User: The target is the ribonuclease P protein component from Pseudomonadota: MKVSSLKGNAKFDSIFISNDYQIQAGPFKILLKKNRTNDLSLGLIIPKKKIALASNRNFVKRRVREIIRNEKFLGHDIIFLVKQKIKDFDKTKVKNHINNLKRKLESISNATQSNQ

The starting antibody Fv, numbered sequentially along each chain, is: VH: EVQLQESGPSLVKPSQTLSLTCSVTGDSITSDVWSWIRKFPGNKLEYMGYIFLDGRSVYHPSLKSRISITRDTSKNQYYLQLNSVTTEDTATYYCASANGAVWGAGTTVTVSS VL: DIVLTQSPATLSVTPGDSVSLSCRASQSVSNYLHWYQQKSHESPRLLIKYASQLMSGIPSRFSGSGSGTDFTLSINSVETEDFGMYFCQQTMDLNLTFGGGTKLEIK

A model of the two together, with the target as the first chain:
């Protein structure tokens, strides 16, 4: 299954202003909005000022792509963002936060009515 | 707990610039979208504009020629400037998170000679 | 701009009455319609987001329904603290707009 990249300020602005769900875990936040296509797209906001090392930013990007890659999220535009600076990057703590986001996302998708 | 507080003058003369400050505590202004909203006499509410996470601002088209929304991330404040005010700009001005979950107390600004 | 028309402009009721406030959009806003309450000398308070999602701490006598262009805020058994202004607001596009408001007042 393919996860497209969100492109354009207008798409990001639209999701920030009007989204169906917001979830948080630790320093991370996900915004999720239904689109009018069957596509799944992901926008990533992972600033250098909040996660300094590129290898750590890539670690987060890969983990987020793994939890978003799910057929239950087809037809959605998703933003992942780092809300808070991570001074001492601990992969175990970061994985735990991302797993908490995964559990919250699964709760949302389980509430979605596909046969209505 | 996120809190917003407006500050600035309560009286501005016509043709001058109205300048207001919103001080944000409990959250970083770079982590959300923040807005200015005003309430006219007669209870009409108007969105004036927003400032986004990257510092880019979006304005209501009717105000675009005379409005500016800026921020200072080191002070965790964002600002409203409204140029060339008239008596029709008399209103209570609110800062708020764009999702409407958090509002300041509001500040009443009268535009009068 | 998406115009939101609220009706009636004023509702005069006795505590204990049940009421419905209407908001009609000039074009579809899907479920991106929200309801605010504003009492005298207070800031607006978000009651309901996305047409029907009651905000935490808001009494269950408040409910919302509708989608597209027609939306309703219902108050089952109005209490004295419910009197004030009620506004609908859309977030379908970036030019966010409010309705003109409905004043809920004591008869």
């Amino acid at each position: 299954m393919k996860v497209s990249s969100l492109k354009g300020n207008a798409k990001f602005d639209s999701i920030f202003i009007s989204n169906d769900y917001q979830i948080q875990a630790g320093p991370f936040k996900i915004l999720l909005k239904k689109n009018r296509t069957n596509d799944l797209s992901l926008g990533l906001i992972i600033p250098k000022k909040k996660i300094a090392l590129a290898s750590n930013r890539n670690f987060v990007k890969r983990r987020v792509r793994e939890i978003i890659r799910n057929e239950k999220f087809l037809g959605h535009d998703i933003i992942f963002l780092v809300k808070q600076k991570i001074k001492d990057f601990d992969k175990t703590k970061v994985k735990n936060h991302i797993n908490n986001l995964k559990r919250k996302l699964e709760s949302i998708s389980n509430a979605t009515q596909s046969n209505q | 707990e996120v809190q917003l507080q407006e500050s600035g003058p309560s009286l501005v003369k016509p043709s001058q610039t109205l300048s207001l400050t919103c001080s944000v505590t409990g959250d970083s202004i770079t982590s959300d979208v923040w807005s200015w909203i005003r309430k006219f006499p007669g209870n009409k509410l108007e969105y004036m504009g927003y400032i986004f996470l990257d510092g880019r601002s979006v304005y209501h088209p009717s105000l675009k020629s005379r409005i500016s929304i800026t921020r200072d991330t080191s002070k965790n404040q964002y600002y409203l400037q409204l140029n060339s005010v008239t008596t029709e700009d008399t209103a209570t001005y609110y800062c708020a998170s764009a999702n409407g979950a958090v509002w300041g107390a509001g500040t009443t600004v009268t535009v009068s000679s | 701009d998406i115009v939101l028309t609220q009706s009636p402009a004023t509702l005069s009721v006795t505590p204990g009455d049940s009421v419905s406030l209407s908001c009609r959009a000039s074009q579809s806003v899907s479920n991106y319609l929200h309801w605010y309450q504003q009492k005298s000398h207070e800031s607006p308070r978000l009651l309901i987001k996305y047409a029907s999602q009651l905000m935490s701490g808001i009494p269950s006598r408040f409910s919302g329904s509708g989608s597209g262009t027609d939306f309703t805020l219902s108050i089952n058994s109005v209490e004295t603290e419910d009197f004030g202004m009620y506004f609908c607001q859309q977030t379908m596009d970036l030019n966010l707009t409010f309705g003109g408001g409905t004043k809920l007042e004591i008869k």

Reply: All structures and outcomes here are model predictions, untested by experiment.

User: What happens with heavy p.Asp27Glu and p.Tyr50Lys plus light p.Thr91Ser? Heavy Asp27 forms a salt bridge with target Lys83. Heavy Tyr50 and light Thr91 touch target Ile17, and the threonine also hydrogen-bonds to target Ser18.

Reply: The design comes out behind the start in the prediction. Heavy Glu27 pairs with target Lys29 instead. Heavy Lys50 still touches target Ile17, but light Ser91 barely does and light Leu96 lets go. Thinner cover over that hydrophobic side chain may be the cost.

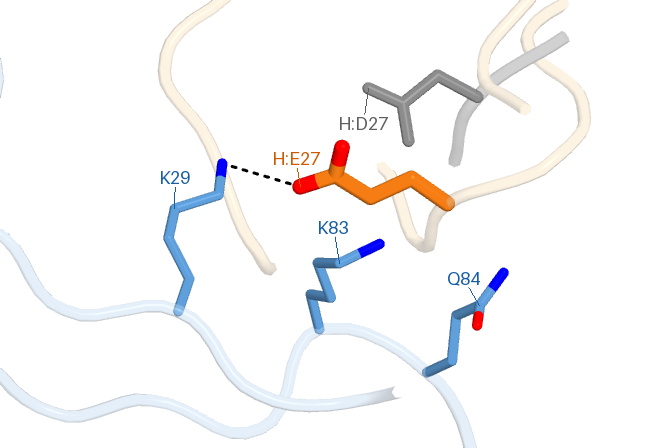
Heavy p.Asp27Glu near target Lys29 and Lys83, with the old side chain gray, the new orange and target residues blue. In every panel, a dashed line is a polar contact in that particular model; the text goes by what most predictions agree on, which may be fewer bonds.

User: What about heavy p.Asp27Leu with light p.Tyr32Glu? The aspartate pairs with target Lys83, and the tyrosine rests against target Ser18 and Lys33.

Reply: This falls behind the start, with no reliable placement. Leucine cannot form a salt bridge, which may contribute.

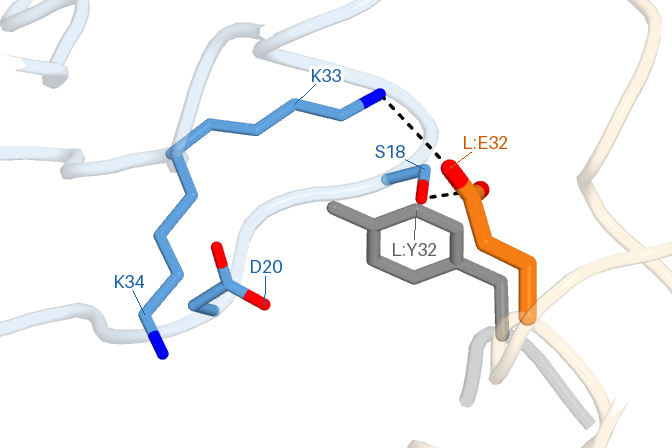
Light p.Tyr32Glu near target Ser18, Asp20 and Lys33.

User: And heavy p.Phe52Ile with light p.Tyr32Trp and p.Thr91Gln? Heavy Phe52 touches target Asp13 and Ile17; the light residues flank target Ser18.

Reply: That lands far behind the start. The complex is too uncertain to show whether the lost ring or the added bulk matters.

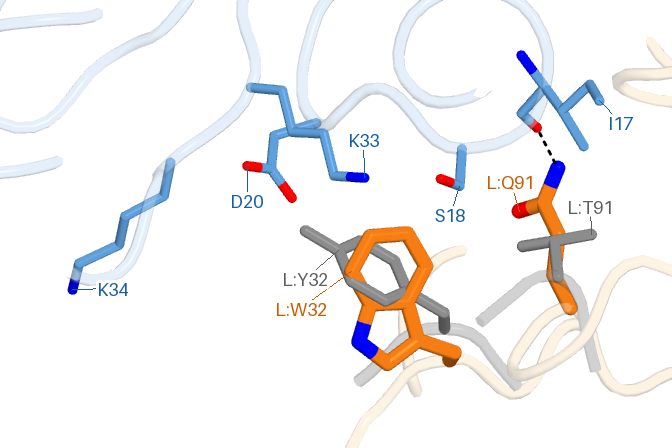
Light p.Tyr32Trp and p.Thr91Gln near target Ile17, Ser18 and Lys33.

User: How do heavy p.Asn99Gln and light p.Asn31His and p.Tyr50Lys fare? Heavy Asn99 grazes target Gln22, light Asn31 has no steady partner, and light Tyr50 touches target Asn19 and bonds to its backbone.

Reply: They come out ahead, making this the best design so far. Heavy Gln99 hydrogen-bonds to target Gln22 and the Phe16 backbone. Light Lys50 bonds to the backbone of target Asp20, while light His31 stays unpaired. A positive charge plausibly suits that acidic spot, though the edits share the credit.

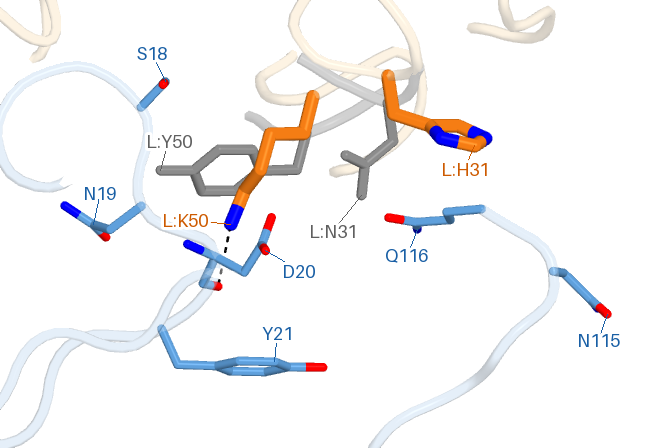
Light p.Tyr50Lys and p.Asn31His near target Asn19 and Asp20.

User: What if we add heavy p.Ser31Asn and light p.Tyr32Asp and p.Leu54Ser? Heavy Ser31 bonds to the backbone of target Lys83. Light Tyr32 touches target Ser18, Asp20 and Lys33, and light Leu54 has no regular contact.

Reply: The prediction puts this far ahead, so it becomes the best design so far. Heavy Asn31 keeps the backbone bond and adds one to target Lys50, probably helped by its longer reach. Light Asp32 bonds to target Ser18, while light Ser54 stays clear. Heavy Tyr50 also gains a bond to target Asp13. No single edit is isolated.

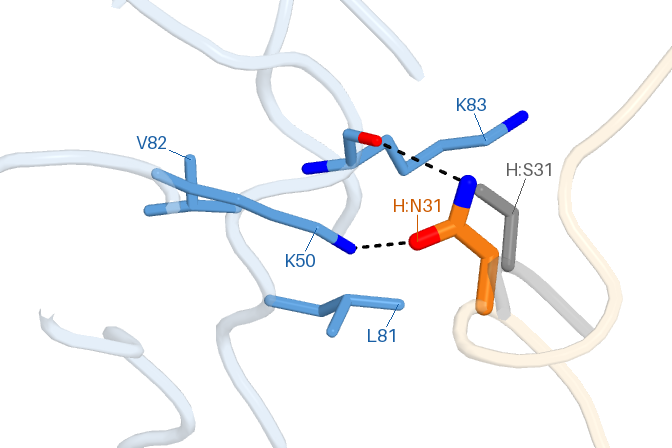
Heavy p.Ser31Asn near target Lys50 and Lys83.

User: What about heavy p.Val33Ile and p.Leu53Ala with light p.Asp32Gln? Both heavy residues touch target Phe16, the leucine also meets target Leu81, and the aspartate bonds to target Ser18.

Reply: It finishes far behind the best design so far, and the antibody shifts. Heavy Ile33 adds target Ile17 and light Gln32 bonds to target Asp20, but heavy Asn31 loses its hydrogen bonds. Heavy Ala53 loses steady contact, probably too short for the hydrophobic patch.

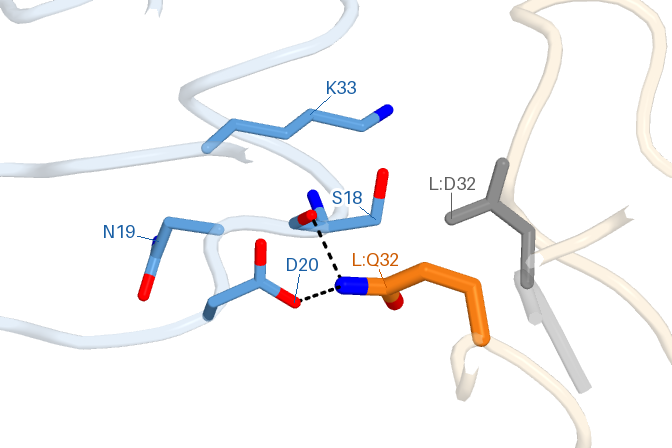
Light p.Asp32Gln near target Ser18 and Asp20.

User: And heavy p.Leu53Asp with light p.Asp32Ser and p.Thr91His? The leucine lies against target Phe16 and Leu81, and both light residues bond to target Ser18.

Reply: Far behind again, with no dependable pose. Putting a charge against hydrophobic residues is a plausible cause.

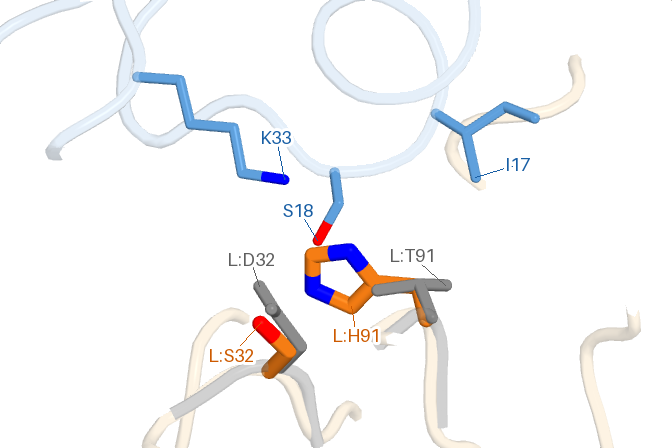
Light p.Thr91His and p.Asp32Ser laid onto the earlier pose, near target Ile17, Ser18 and Lys33.

User: How about heavy p.Asn31Lys, p.Val33Tyr and p.Gln99Thr? The asparagine bonds to target Lys50 and Lys83, the valine touches target Phe16, and the glutamine now bonds to the backbone of target Asn19.

Reply: This trails by a wide margin. Heavy Tyr33 gains a bond to target Asp13, but heavy Thr99 makes only glancing contact. Heavy Lys31 touches target Lys83 without the old hydrogen bonds, and its charge probably sits poorly among lysines.

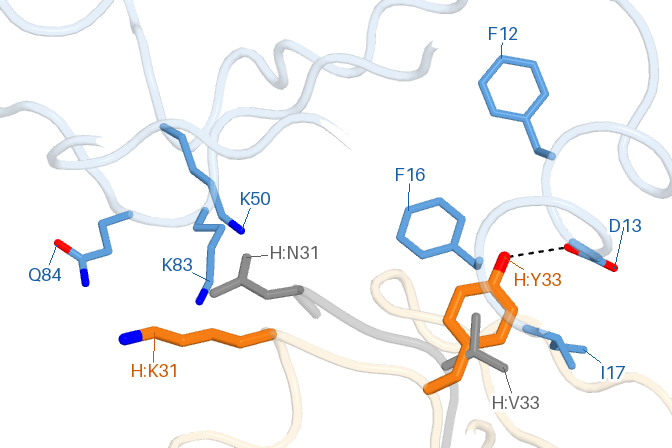
Heavy p.Asn31Lys and p.Val33Tyr near target Asp13, Phe16, Lys50 and Lys83.

User: What do heavy p.Leu53Asp and p.Arg56Glu do? The leucine covers target Phe16 and Leu81, while the arginine touches target Asn9 and pairs with Asp13.

Reply: The design comes out far behind, in a different pose. Heavy Asp53 pairs with target Arg103, and heavy Glu56 with target Lys104. The original site likely disfavors acids facing its hydrophobic patch and aspartate.

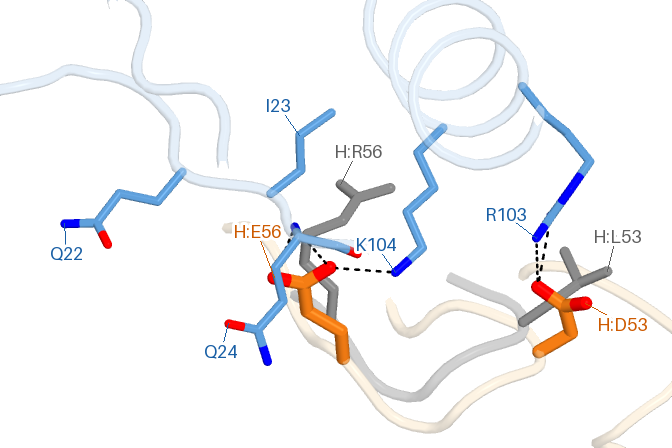
Heavy p.Arg56Glu and p.Leu53Asp, with the old binder laid onto the new pose, near target Arg103 and Lys104.

User: And heavy p.Tyr50Trp with p.Arg56Phe? Both old residues bond to target Asp13, and the tyrosine also touches target Ile17.

Reply: The prediction places it far behind and settles on no clear arrangement. Removing the hydroxyl and positive charge probably leaves target Asp13 poorly partnered.

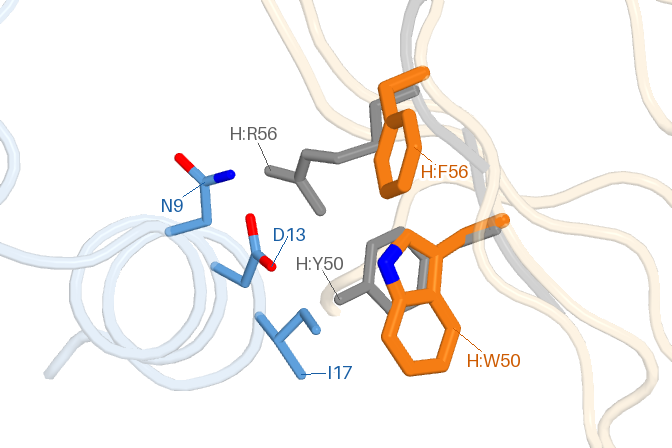
Heavy p.Tyr50Trp and p.Arg56Phe near target Asn9, Asp13 and Ile17.

User: What about heavy p.Gln99Asn with light p.Ser30Asn? The glutamine bonds to the backbone of target Asn19, and the serine to target Arg36.

Reply: This moves ahead and is now the best design so far. Light Asn30 both bonds to and lies against target Arg36. The restored heavy Asn99 and neighboring heavy Ala98 touch target Ile17, and light Asp32 forms a salt bridge with target Lys33. A snugger fit may explain the gain, which also suggests heavy Gln99 was dispensable.

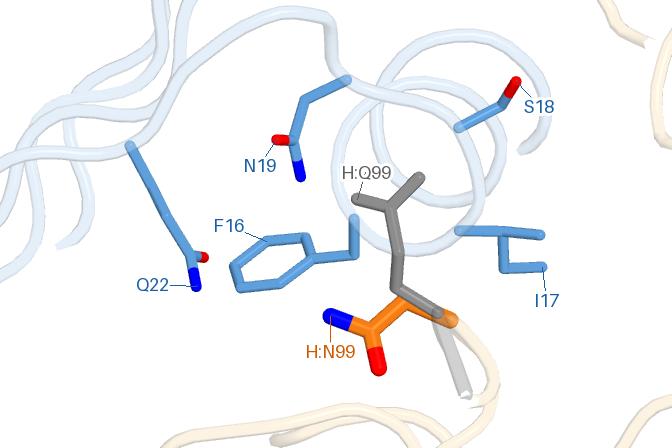
Heavy p.Gln99Asn near target Ile17 and Asn19.

User: How do heavy p.Tyr50Gln and p.Phe52His with light p.Leu94Arg compare? The tyrosine touches target Asp13 and Ile17; the phenylalanine, target Phe12, Asp13 and Phe16; the leucine, target Ala10, Asp13 and Ser14.

Reply: They come out behind. Heavy His52 bonds to target Asp13 but leaves both phenylalanines, heavy Gln50 hardly reaches the target, and light Arg94 finds no stable partner. The new bond apparently cannot replace the packing along this helix.

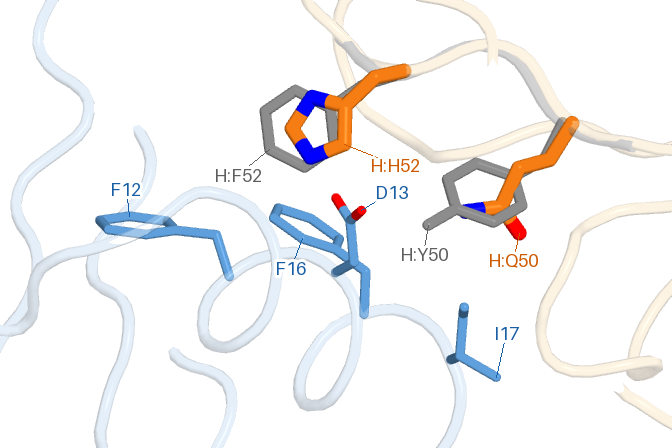
Heavy p.Phe52His and p.Tyr50Gln near target Phe12, Asp13, Phe16 and Ile17.

User: What if heavy p.Asn31Ser and light p.Lys50Tyr restore those starting residues? The asparagine bonds to target Lys50 and Lys83. Light Lys50 pairs with target Asp20, though close to the like-charged target Lys33.

Reply: The design drops far behind. Light Tyr50 bonds to target Ser18 but cannot keep the salt bridge. Heavy Ser31 loses both old bonds, and its backbone meets target Lys29. Either loss could matter.

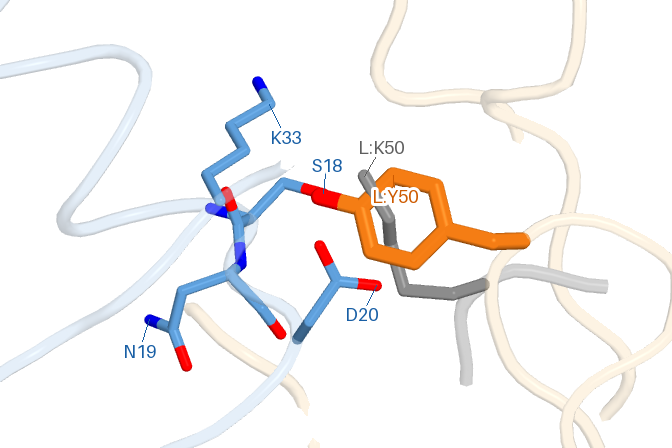
Light p.Lys50Tyr near target Ser18, Asp20 and Lys33.

User: And heavy p.Asn31Ser and p.Tyr50Asn with light p.Lys49Gln? Heavy Asn31 holds target Lys50 and Lys83, heavy Tyr50 meets target Asp13 and Ile17, and the framework lysine bonds to the backbone of target Asp20.

Reply: It ends up far behind. Heavy Ser31 keeps the asparagine's bonds here, so the cause may lie elsewhere: heavy Asn50 only brushes target Ile17, light Gln49 disengages, and heavy Phe52 leaves target Phe12 and Phe16.

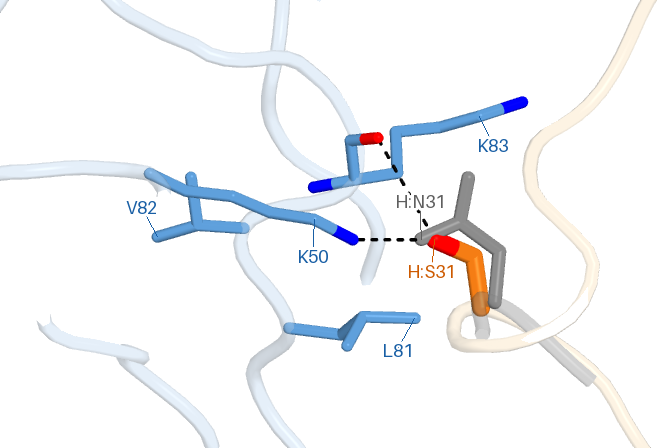
Heavy p.Asn31Ser near target Lys50 and Lys83.

User: What about heavy p.Val58Tyr with light p.Asn30Trp and p.Thr91Gln? The valine grazes target Asp13, the asparagine bonds to target Arg36, and the threonine meets target Ile17 and Ser18.

Reply: This comes out behind. Light Gln91 keeps the threonine's contacts, and heavy Tyr58 has no steady partner. Light Trp30 touches target Arg36 without bonding, and heavy Tyr50 releases target Asp13. Those lost bonds may account for it.

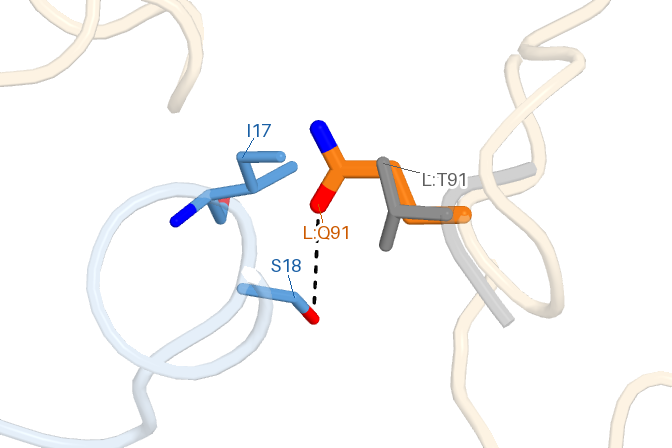
Light p.Thr91Gln near target Ile17 and Ser18.

User: Which design is best overall, and what does this target want?

Reply: The best carries heavy p.Ser31Asn and light p.Ser30Asn, p.Asn31His, p.Tyr32Asp, p.Tyr50Lys and p.Leu54Ser. It comes out far ahead of the start, with a confidently predicted interface: VH: EVQLQESGPSLVKPSQTLSLTCSVTGDSITNDVWSWIRKFPGNKLEYMGYIFLDGRSVYHPSLKSRISITRDTSKNQYYLQLNSVTTEDTATYYCASANGAVWGAGTTVTVSS VL: DIVLTQSPATLSVTPGDSVSLSCRASQSVNHDLHWYQQKSHESPRLLIKKASQSMSGIPSRFSGSGSGTDFTLSINSVETEDFGMYFCQQTMDLNLTFGGGTKLEIK

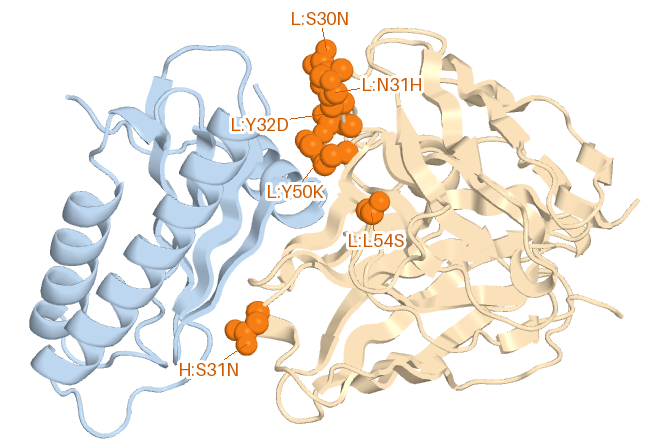
The final complex, with the target pale blue, the binder pale orange and changed side chains as orange spheres.

The predictions favor hydrophobic cover for target Phe12, Phe16, Ile17 and Leu81, shared among heavy Val33, Tyr50, Phe52 and Leu53 and light Thr91 and Leu96. Target Asp13 is best served by a hydroxyl at heavy 50 and arginine at heavy 56.

Around that core, they favor complementary charges: light Lys49 and Lys50 at target Asp20, light Asp32 at target Lys33, and heavy Asp27 at target Lys83. Asparagine suits heavy 31 and light 30, bonding to target Lys50 and Arg36 respectively.

They disfavor shrinking or charging heavy Leu53, replacing heavy Tyr50, Phe52 or Arg56, and placing lysine at heavy 31. Because every design combines edits, these preferences remain inferences.